# Redesigning a Three-Charge-Patch Interface: Notes on a Minibinder and a DUF4136 Domain

The target was a DUF4136 domain-containing protein from an unclassified Candidatus Latescibacteria bacterium. The binder was a minibinder of 72 residues.

Target sequence: MKRLYLHNFKLVASLLLLAAGCSYYSFSGALPAHLKTVAVPLFGNDEQRTLIYGVEESLTDAVIEGFVKDGNLKVVDRTRADSMVSGRIVEIREEPFTYTADEQAKQWKVRIFVEAAYEDVKKKETRWEEKLLEGWGVYEVVTGDPDERQKGVDAAIAMLVEEIVDRTVAGW

Starting binder sequence: MSEEDAERLRELKREFQRSGGKEEYAREIIELALRMAEDLPPGERRRFLKRSKKNPKKYAMQFYDKYVERNE

Computed backbone of the complex, before any changes:
């Protein structure tokens, strides 16, 4: 037990907490039979310093499409759902990622931090929760081209969707 | 993770950044990460292996952010 703090067992424990939260090893990797549908209400957005217009709507739509593509849960409106994925954007950061030989930024990294949870609505039970789930993307430095920044945002959203859907349906 | 391993990962991260993102540094991070990942749950380890083959740069940096940056 005590070696958990010092070495790889601490890393494994941290991984489990980061990837699956406190309930990671209680998952069997299968949804209960009564969970057939999911609602995904609009994600909140607490970010106040970095403006990416419509990012919470983009994230919400991408999560919905992620569940549709996955196929294990049918997406329905909130009033009829067996379960619910909800959350909010907590913070968005941008920082240099790679540099040219002249020490100028070559690529930037967009990091999107989200609080998210998956709830069994009928049992009023949280099946998983992450207080700080991160997705990130990289874009090339091109002066005055918003399409490049959006590529970074889209990649960050895709990473978040993969984590959210995977934790919900596979129990990792 | 040992202090020696963490320092090596920091060095590799810096070289990756200075080089403009050369894949060779990302692959070195992955190799070191795999030695450290033996204690991961089998499913998580298998997922990391698969992902890092498909996109070494992305998943090397994701590993760094999760296990070096967040533990400092």
């Amino acid at each position: 037990m005590k070696r958990l703090y010092l070495h790889n067992f601490k890393l494994v424990a941290s991984l489990l907490l980061l990837a699956a939260g406190c309930s990671y090893y209680s998952f069997s990797g299968a949804l209960p039979a009564h969970l057939k549908t999911v609602a995904v209400p609009l994600f909140g957005n607490d970010e106040q310093r970095t403006l990416i217009y419509g990012v919470e709507e983009s994230l919400t739509d991408a999560v919905i499409e992620g569940f549709v593509k996955d196929g294990n849960l049918k997406v329905v409106d909130r009033t009829r759902a067996d379960s619910m994925v909800s959350g909010r954007i907590v913070e968005i950061r941008e920082e240099p990622f790679t540099y040219t030989a002249d020490e100028q930024a070559k690529q930037w990294k967009v990091r999107i931090f989200v609080e998210a949870a998956y709830e069994d609505v009928k049992k009023k039970e949280t099946r998983w929760e992450e207080k700080l789930l991160e997705g990130w993307g990289v874009y090339e430095v091109v002066t005055g081209d918003p399409d490049e920044r959006q590529k970074g945002v889209d990649a960050a959203i895709a990473m978040l969707v993969e984590e959210i859907v995977d934790r919900t349906v596979a129990g990792w | 993770m040992s202090e020696e391993d963490a320092e090596r990962l920091r060095e590799l991260k810096r070289e990756f950044q200075r080089s403009g993102g050369k894949e060779e540094y990302a692959r070195e991070i992955i190799e070191l990460a795999l030695r450290m990942a033996e204690d991961l749950p089998p499913g998580e380890r298998r997922r990391f292996l698969k992902r890092s083959k498909k996109n070494p740069k992305k998943y090397a940096m994701q590993f760094y952010d999760k296990y070096v940056e967040r533990n400092e």

The target surface discussed here combined strands (Glu95 to Tyr99, Lys106 to Phe113, Glu134 to Gly137) with a helix (Ala155 to Arg167) and the terminal Trp172. It offered greasy and aromatic patches, basic Lys109 and Arg111, and an acidic helix face at Glu162, Glu163 and Asp166.

Both structures and outcomes were computed: each verdict is a prediction model's reading of the interface, not a laboratory result. Each mutant was compared with the current lead, the best design so far. The starting binder had no reliably predicted placement on the target, so its contacts could not be assigned.

## Leucine 40 to methionine, glutamine 62 to leucine

Leu40 sat in a loop and Gln62 on helix 4. With no dependable placement, neither had a known partner.

Model output for the pair: essentially unaltered predicted binding, so the current lead stayed. The mutant had no dependable placement either, leaving the result without a contact-based explanation.

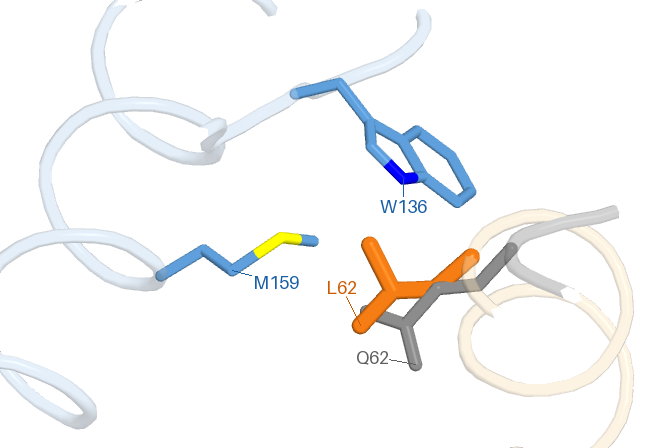
Close-up of glutamine 62 to leucine, with the old side chain gray, the new one orange, and target residues Trp136 and Met159 blue. Each close-up shows one of several predicted models, with close polar atoms joined by dashes; the text counts only contacts that most of the models share.

## Phenylalanine 16 to tryptophan, arginine 51 to alanine

Phe16 lay on helix 1 and Arg51 on helix 3, again without assignable contacts. One mutation enlarged an aromatic ring; the other removed a positive charge.

The binder with both mutations was predicted to underperform the current lead, which was kept. No reliable contacts emerged, so the two effects could not be separated.

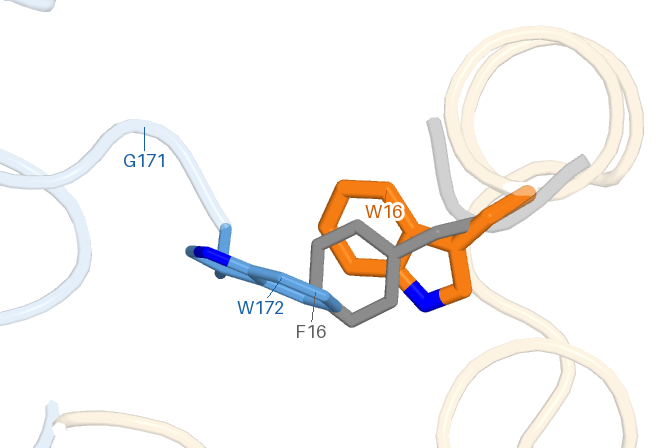
Close-up of phenylalanine 16 to tryptophan, with the old binder laid onto the new pose and target residues Gly171 and Trp172 drawn.

## Alanine 26 to glutamine

Ala26 sat on helix 2. This mutation exchanged a small, nonpolar side chain for a longer, polar one.

Annotation for alanine 26 to glutamine: probably a far better binder, and the new current lead. The complex now had a usable predicted placement, yet Gln26 itself made no steady contact with the target. The contacts therefore do not explain the gain.

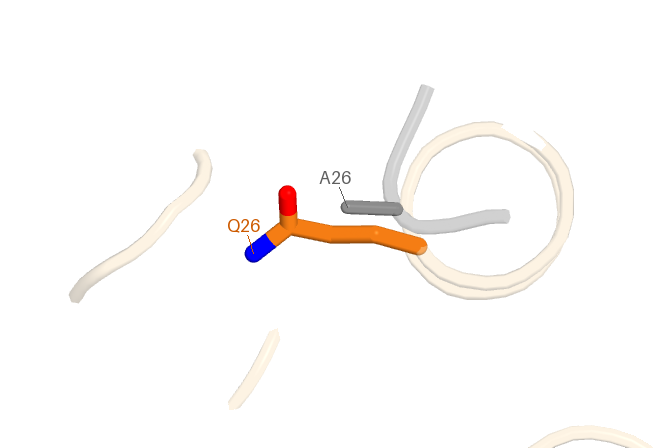
Close-up of alanine 26 to glutamine, where no target residue is close enough to be drawn.

## Arginine 46 to lysine, glutamate 69 to leucine

In the current lead, Arg46 on helix 3 packed against target Trp172. Glu69 on helix 4 formed a salt bridge with target Arg111.

Model output for the pair: impaired predicted binding, so the lead was unchanged. Lys46 still packed against Trp172, but Leu69 had no steady partner. Nearby, binder Asp65 also lost its salt bridge to Arg111, while Arg47 gained a hydrogen bond to the backbone of Trp172. Loss of negative charge beside Arg111 is a plausible cause, though the mutations were not tested apart.

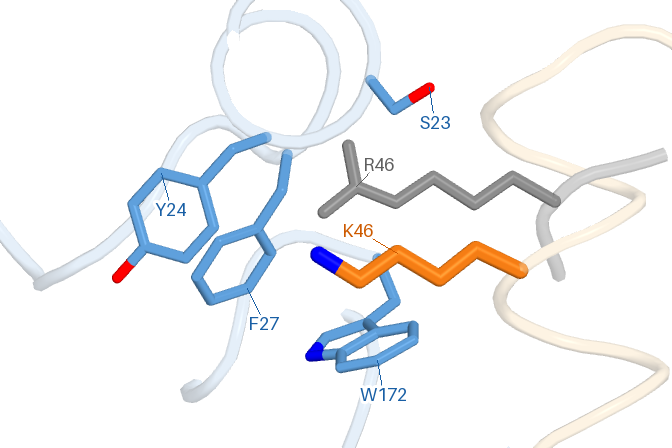
Close-up of arginine 46 to lysine, with target residues Ser23, Tyr24, Phe27 and Trp172 drawn.

## Phenylalanine 16 to leucine, lysine 50 to phenylalanine

Phe16 packed against target Phe97 and Thr98, while Lys50 on helix 3 packed against Trp172.

The binder with both mutations was predicted to fall far behind the current lead, which was retained. Its placement became unreliable, so no new contacts could be read. Leucine stayed greasy but lost the aromatic ring, which may have weakened the fit to Phe97; the part played by Phe50 is unknown.

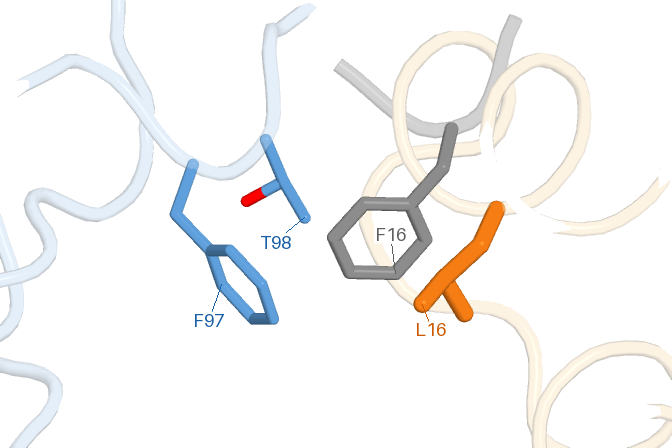
Close-up of phenylalanine 16 to leucine, with target residues Phe97 and Thr98 drawn.

## Glutamine 17 to isoleucine

Gln17 on helix 1 used its side chain to hydrogen bond to the backbone of target Pro96. It also packed against Tyr99 and shared a backbone-to-backbone hydrogen bond with it.

Annotation for glutamine 17 to isoleucine: probably a much worse binder, not carried forward. The predicted placement was lost. Isoleucine's side chain cannot hydrogen bond, which probably mattered here, since this was the only mutation.

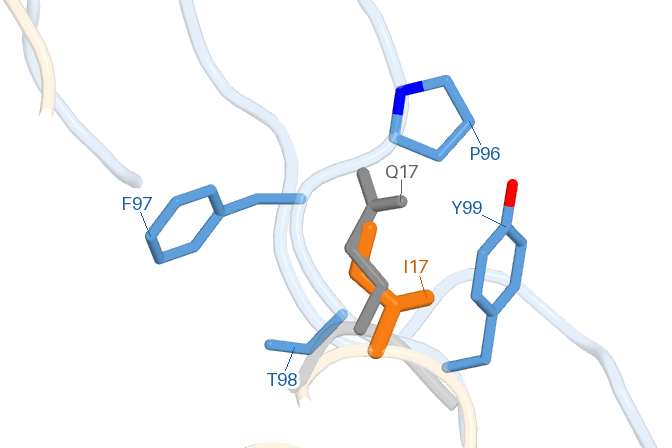
Close-up of glutamine 17 to isoleucine, with the mutant laid onto the earlier design's pose and target residues Pro96, Phe97, Thr98 and Tyr99 drawn.

## Lysine 58 to valine, aspartate 65 to asparagine

Lys58 on helix 4 hydrogen bonded through its backbone to target Trp136 and packed against Met159. Asp65, on the same helix, formed salt bridges with Lys109 and Arg111, despite lying near the like charges of Glu95 and Glu134.

Model output for the pair: severely impaired predicted binding, so the lead stood. Val58 packed against Trp136 and Met159, while Asn65 turned to Glu134, packing and hydrogen bonding there. New contacts from Gln17 and Met61 to Phe97 did not rescue the prediction. Uncharged asparagine cannot form a salt bridge with Lys109 or Arg111, a likely part of the loss.

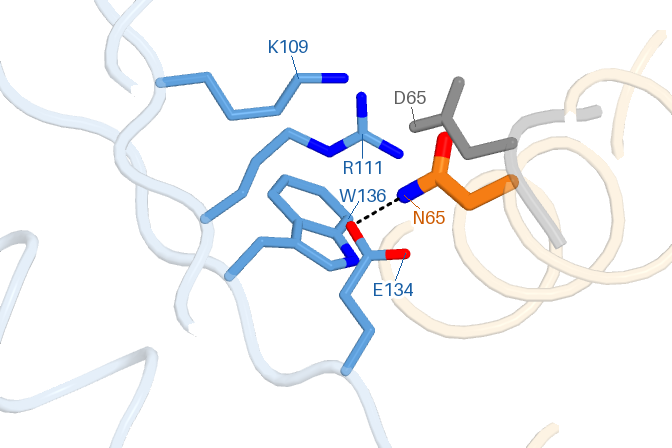
Close-up of aspartate 65 to asparagine, with target residues Lys109, Arg111, Glu134 and Trp136 drawn.

## Lysine 66 to valine

Lys66 on helix 4 made only a marginal contact with target Glu163.

The binder with valine 66 was predicted to underperform the current lead, which remained in place. Val66 made an equally slight contact, now with Glu134. Losing a positive charge near acidic residues may have hurt, but contacts this small explain the result only weakly.

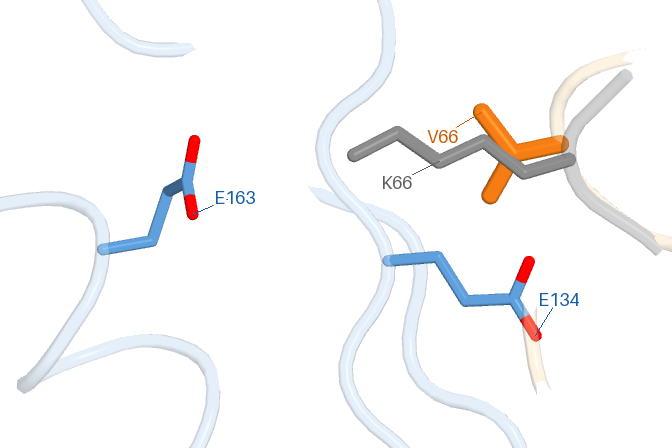
Close-up of lysine 66 to valine, with target residues Glu134 and Glu163 drawn.

## Arginine 47 to phenylalanine

Arg47 on helix 3 packed against Trp172 but lay close to target Arg167, a like charge.

Annotation for arginine 47 to phenylalanine: probably a near-neutral change, so the lead was not replaced. Phe47 kept the packing on Trp172 and added Asp166. Elsewhere, contacts were both gained and lost, including Lys58's backbone hydrogen bond to Trp136. Either side chain can apparently cover Trp172, which may be why little changed.

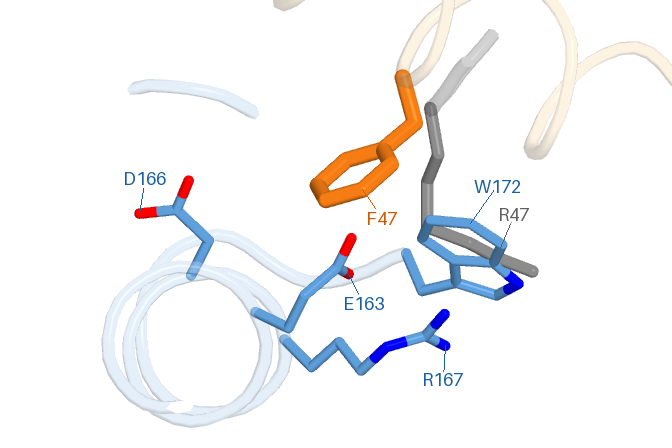
Close-up of arginine 47 to phenylalanine, with target residues Glu163, Asp166, Arg167 and Trp172 drawn.

## Aspartate 65 to glutamate, glutamate 69 to glutamine

Asp65 bridged Lys109 and Arg111, and Glu69 bridged Arg111. The first mutation kept the negative charge on a longer side chain; the second removed the charge but kept similar size.

Model output for the pair: strongly impaired predicted binding, and no change of lead. The placement was no longer dependable. Losing the charge at 69 may have contributed, as may the extra length at 65, but the pair cannot be untangled.

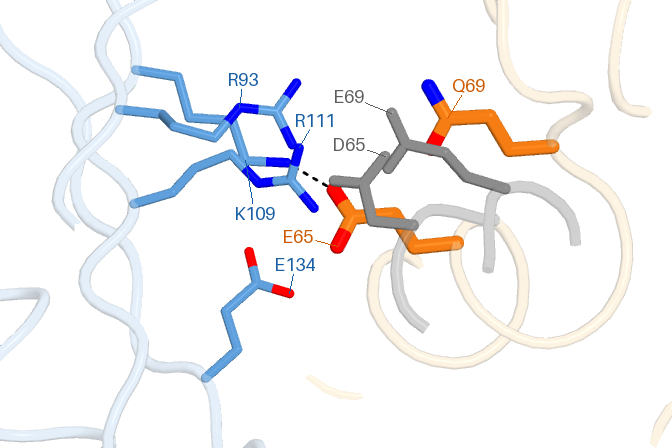
Close-up of aspartate 65 to glutamate and glutamate 69 to glutamine, with target residues Arg93, Lys109, Arg111 and Glu134 drawn.

## Glycine 20 to arginine, aspartate 65 to phenylalanine

Gly20, in a loop, hydrogen bonded through its backbone to target Lys106. Asp65 again supplied the salt bridges to Lys109 and Arg111.

The binder with both mutations was predicted to trail the current lead by a wide margin, and the lead was kept. No reliable placement remained. Phenylalanine cannot replace aspartate's charge, and arginine brought bulk and positive charge near Lys106; either could have contributed.

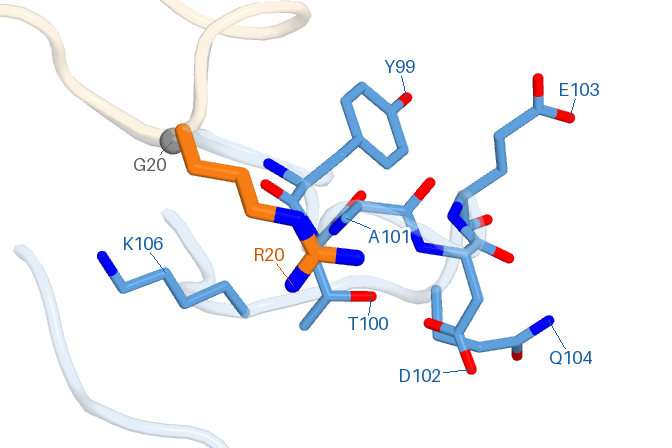
Close-up of glycine 20 to arginine, with the mutant laid onto the earlier design's pose and target residues Tyr99, Thr100, Ala101, Asp102, Glu103, Gln104 and Lys106 drawn.

## Serine 19 to alanine, glutamate 69 to arginine

Ser19 on helix 1 made a glancing contact with Tyr99, and Glu69 held its salt bridge to Arg111.

Annotation for the pair: probably a worse binder, so the lead was unchanged. Ala19 kept the same slight contact. Arg69 found a salt bridge with Glu95 but now sat near the like charges of Lys109 and Arg111. That repulsion probably outweighed the new bridge, although the mutations were tested only together.

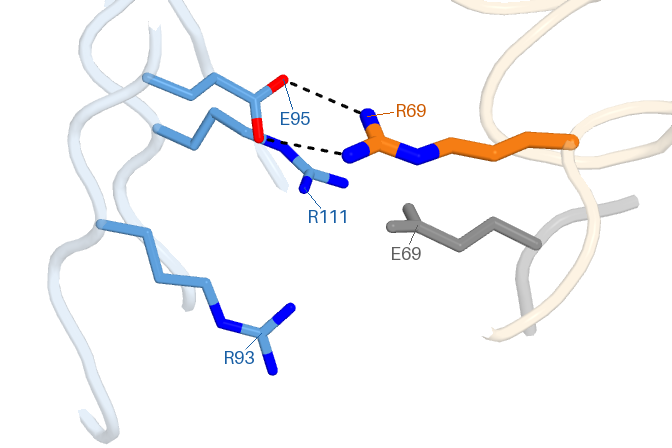
Close-up of glutamate 69 to arginine, with target residues Arg93, Glu95 and Arg111 drawn.

## Tyrosine 59 to tryptophan, glutamate 69 to phenylalanine

Tyr59 on helix 4 packed against target Met159 and hydrogen bonded to Glu162. Glu69 bridged Arg111.

Model output for the pair: greatly impaired predicted binding, leaving the lead in place. The placement was again unreliable. Phe69 could not supply the lost negative charge, a plausible contributor, while the larger ring at 59 has no separate verdict.

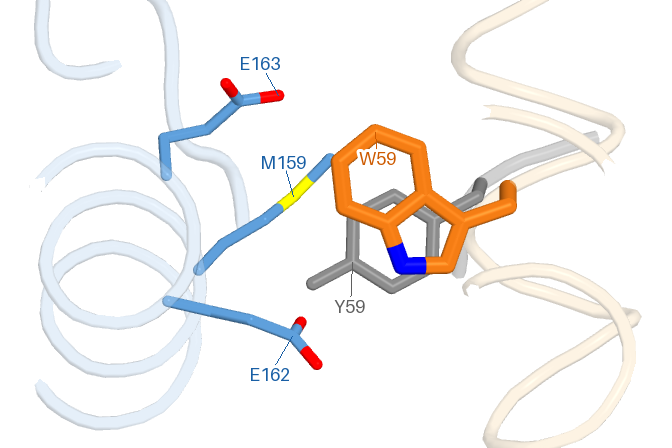
Close-up of tyrosine 59 to tryptophan, with target residues Met159, Glu162 and Glu163 drawn.

## Lysine 54 to arginine, glutamine 62 to leucine

Lys54 on helix 3 had no steady target contact. Gln62 used its side chain to hydrogen bond to the backbone of Glu134, and packed against Trp136.

The binder with both mutations was predicted to outbind the current lead, and replaced it. Arg54 formed salt bridges with target Glu162 and Asp166, while Leu62 packed against Glu134 and Met159. Gln17 and Met61 also gained contacts with Phe97. The new opposite-charge pairs at 54 offer a likely reason, but the mutations were not separated.

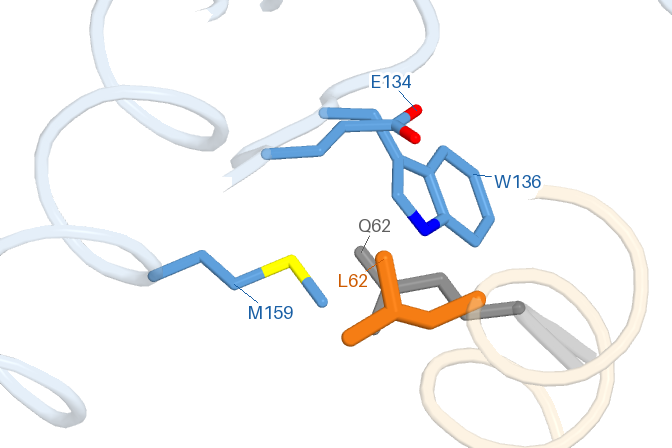
Close-up of glutamine 62 to leucine, with target residues Glu134, Trp136 and Met159 drawn.

## Glycine 43 to leucine, leucine 62 to histidine

Gly43 on helix 3 had no steady target contact. Leu62, inherited from the previous mutant, packed against Glu134 and Met159.

Annotation for the pair: probably a better binder, and the new current lead. Leu43 still had no steady contact. His62 packed against Glu134, Trp136 and Met159 and hydrogen bonded to Trp136. An aromatic side chain that can also hydrogen bond plausibly suits this spot, though any share due to Leu43 is unknown.

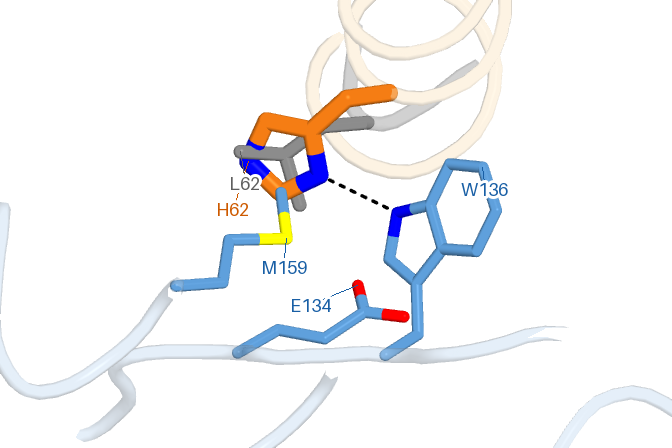
Close-up of leucine 62 to histidine, with target residues Glu134, Trp136 and Met159 drawn.

## The final design

The last mutant was the overall best, predicted to be far better than the start. It carried Gln26, Leu43, Arg54 and His62.

Final binder sequence: MSEEDAERLRELKREFQRSGGKEEYQREIIELALRMAEDLPPLERRRFLKRSKRNPKKYAMHFYDKYVERNE

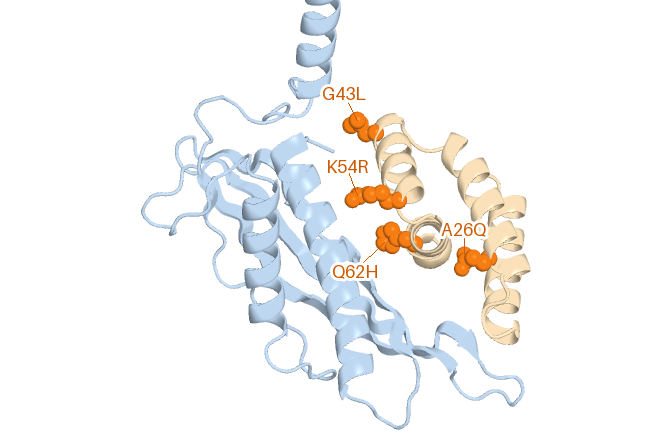
The whole final complex, with the target pale blue, the binder pale orange, and side chains that differ from the start shown as orange spheres.

## What this target wants from a binder

The predictions favored three cooperating regions. On helix 1, Phe16 covered Phe97 and Thr98, and Gln17 hydrogen bonded along the edge strand. Isoleucine at 17 was strongly disfavored on its own; tryptophan and leucine at 16 failed only alongside other mutations. In the following loop, Gly20 offered backbone hydrogen bonds to Tyr99 and Lys106.

On helix 3, Arg46, Arg47 and Lys50 packed around Trp172, while Arg51 and Arg54 faced the acidic helix. Positive charge suits that face, and position 47 also tolerated phenylalanine.

On helix 4, Lys58, Tyr59, Met61 and His62 covered the patch around Trp136 and Met159. Position 62 was adaptable: glutamine, leucine and histidine all appeared in leads. Farther along, Asp65 and Glu69 met Lys109 and Arg111, and Arg70 bridged Glu134. Every replacement tried at 65 or 69 fared worse, but always within a pair. The safest reading is to keep aspartate at 65 and glutamate at 69, and to avoid greasy or positive side chains there. Lys66 was also better kept than changed to valine.

Finally, Gln26 brought a large predicted gain without touching the target. Contacts guide design, but they do not account for everything.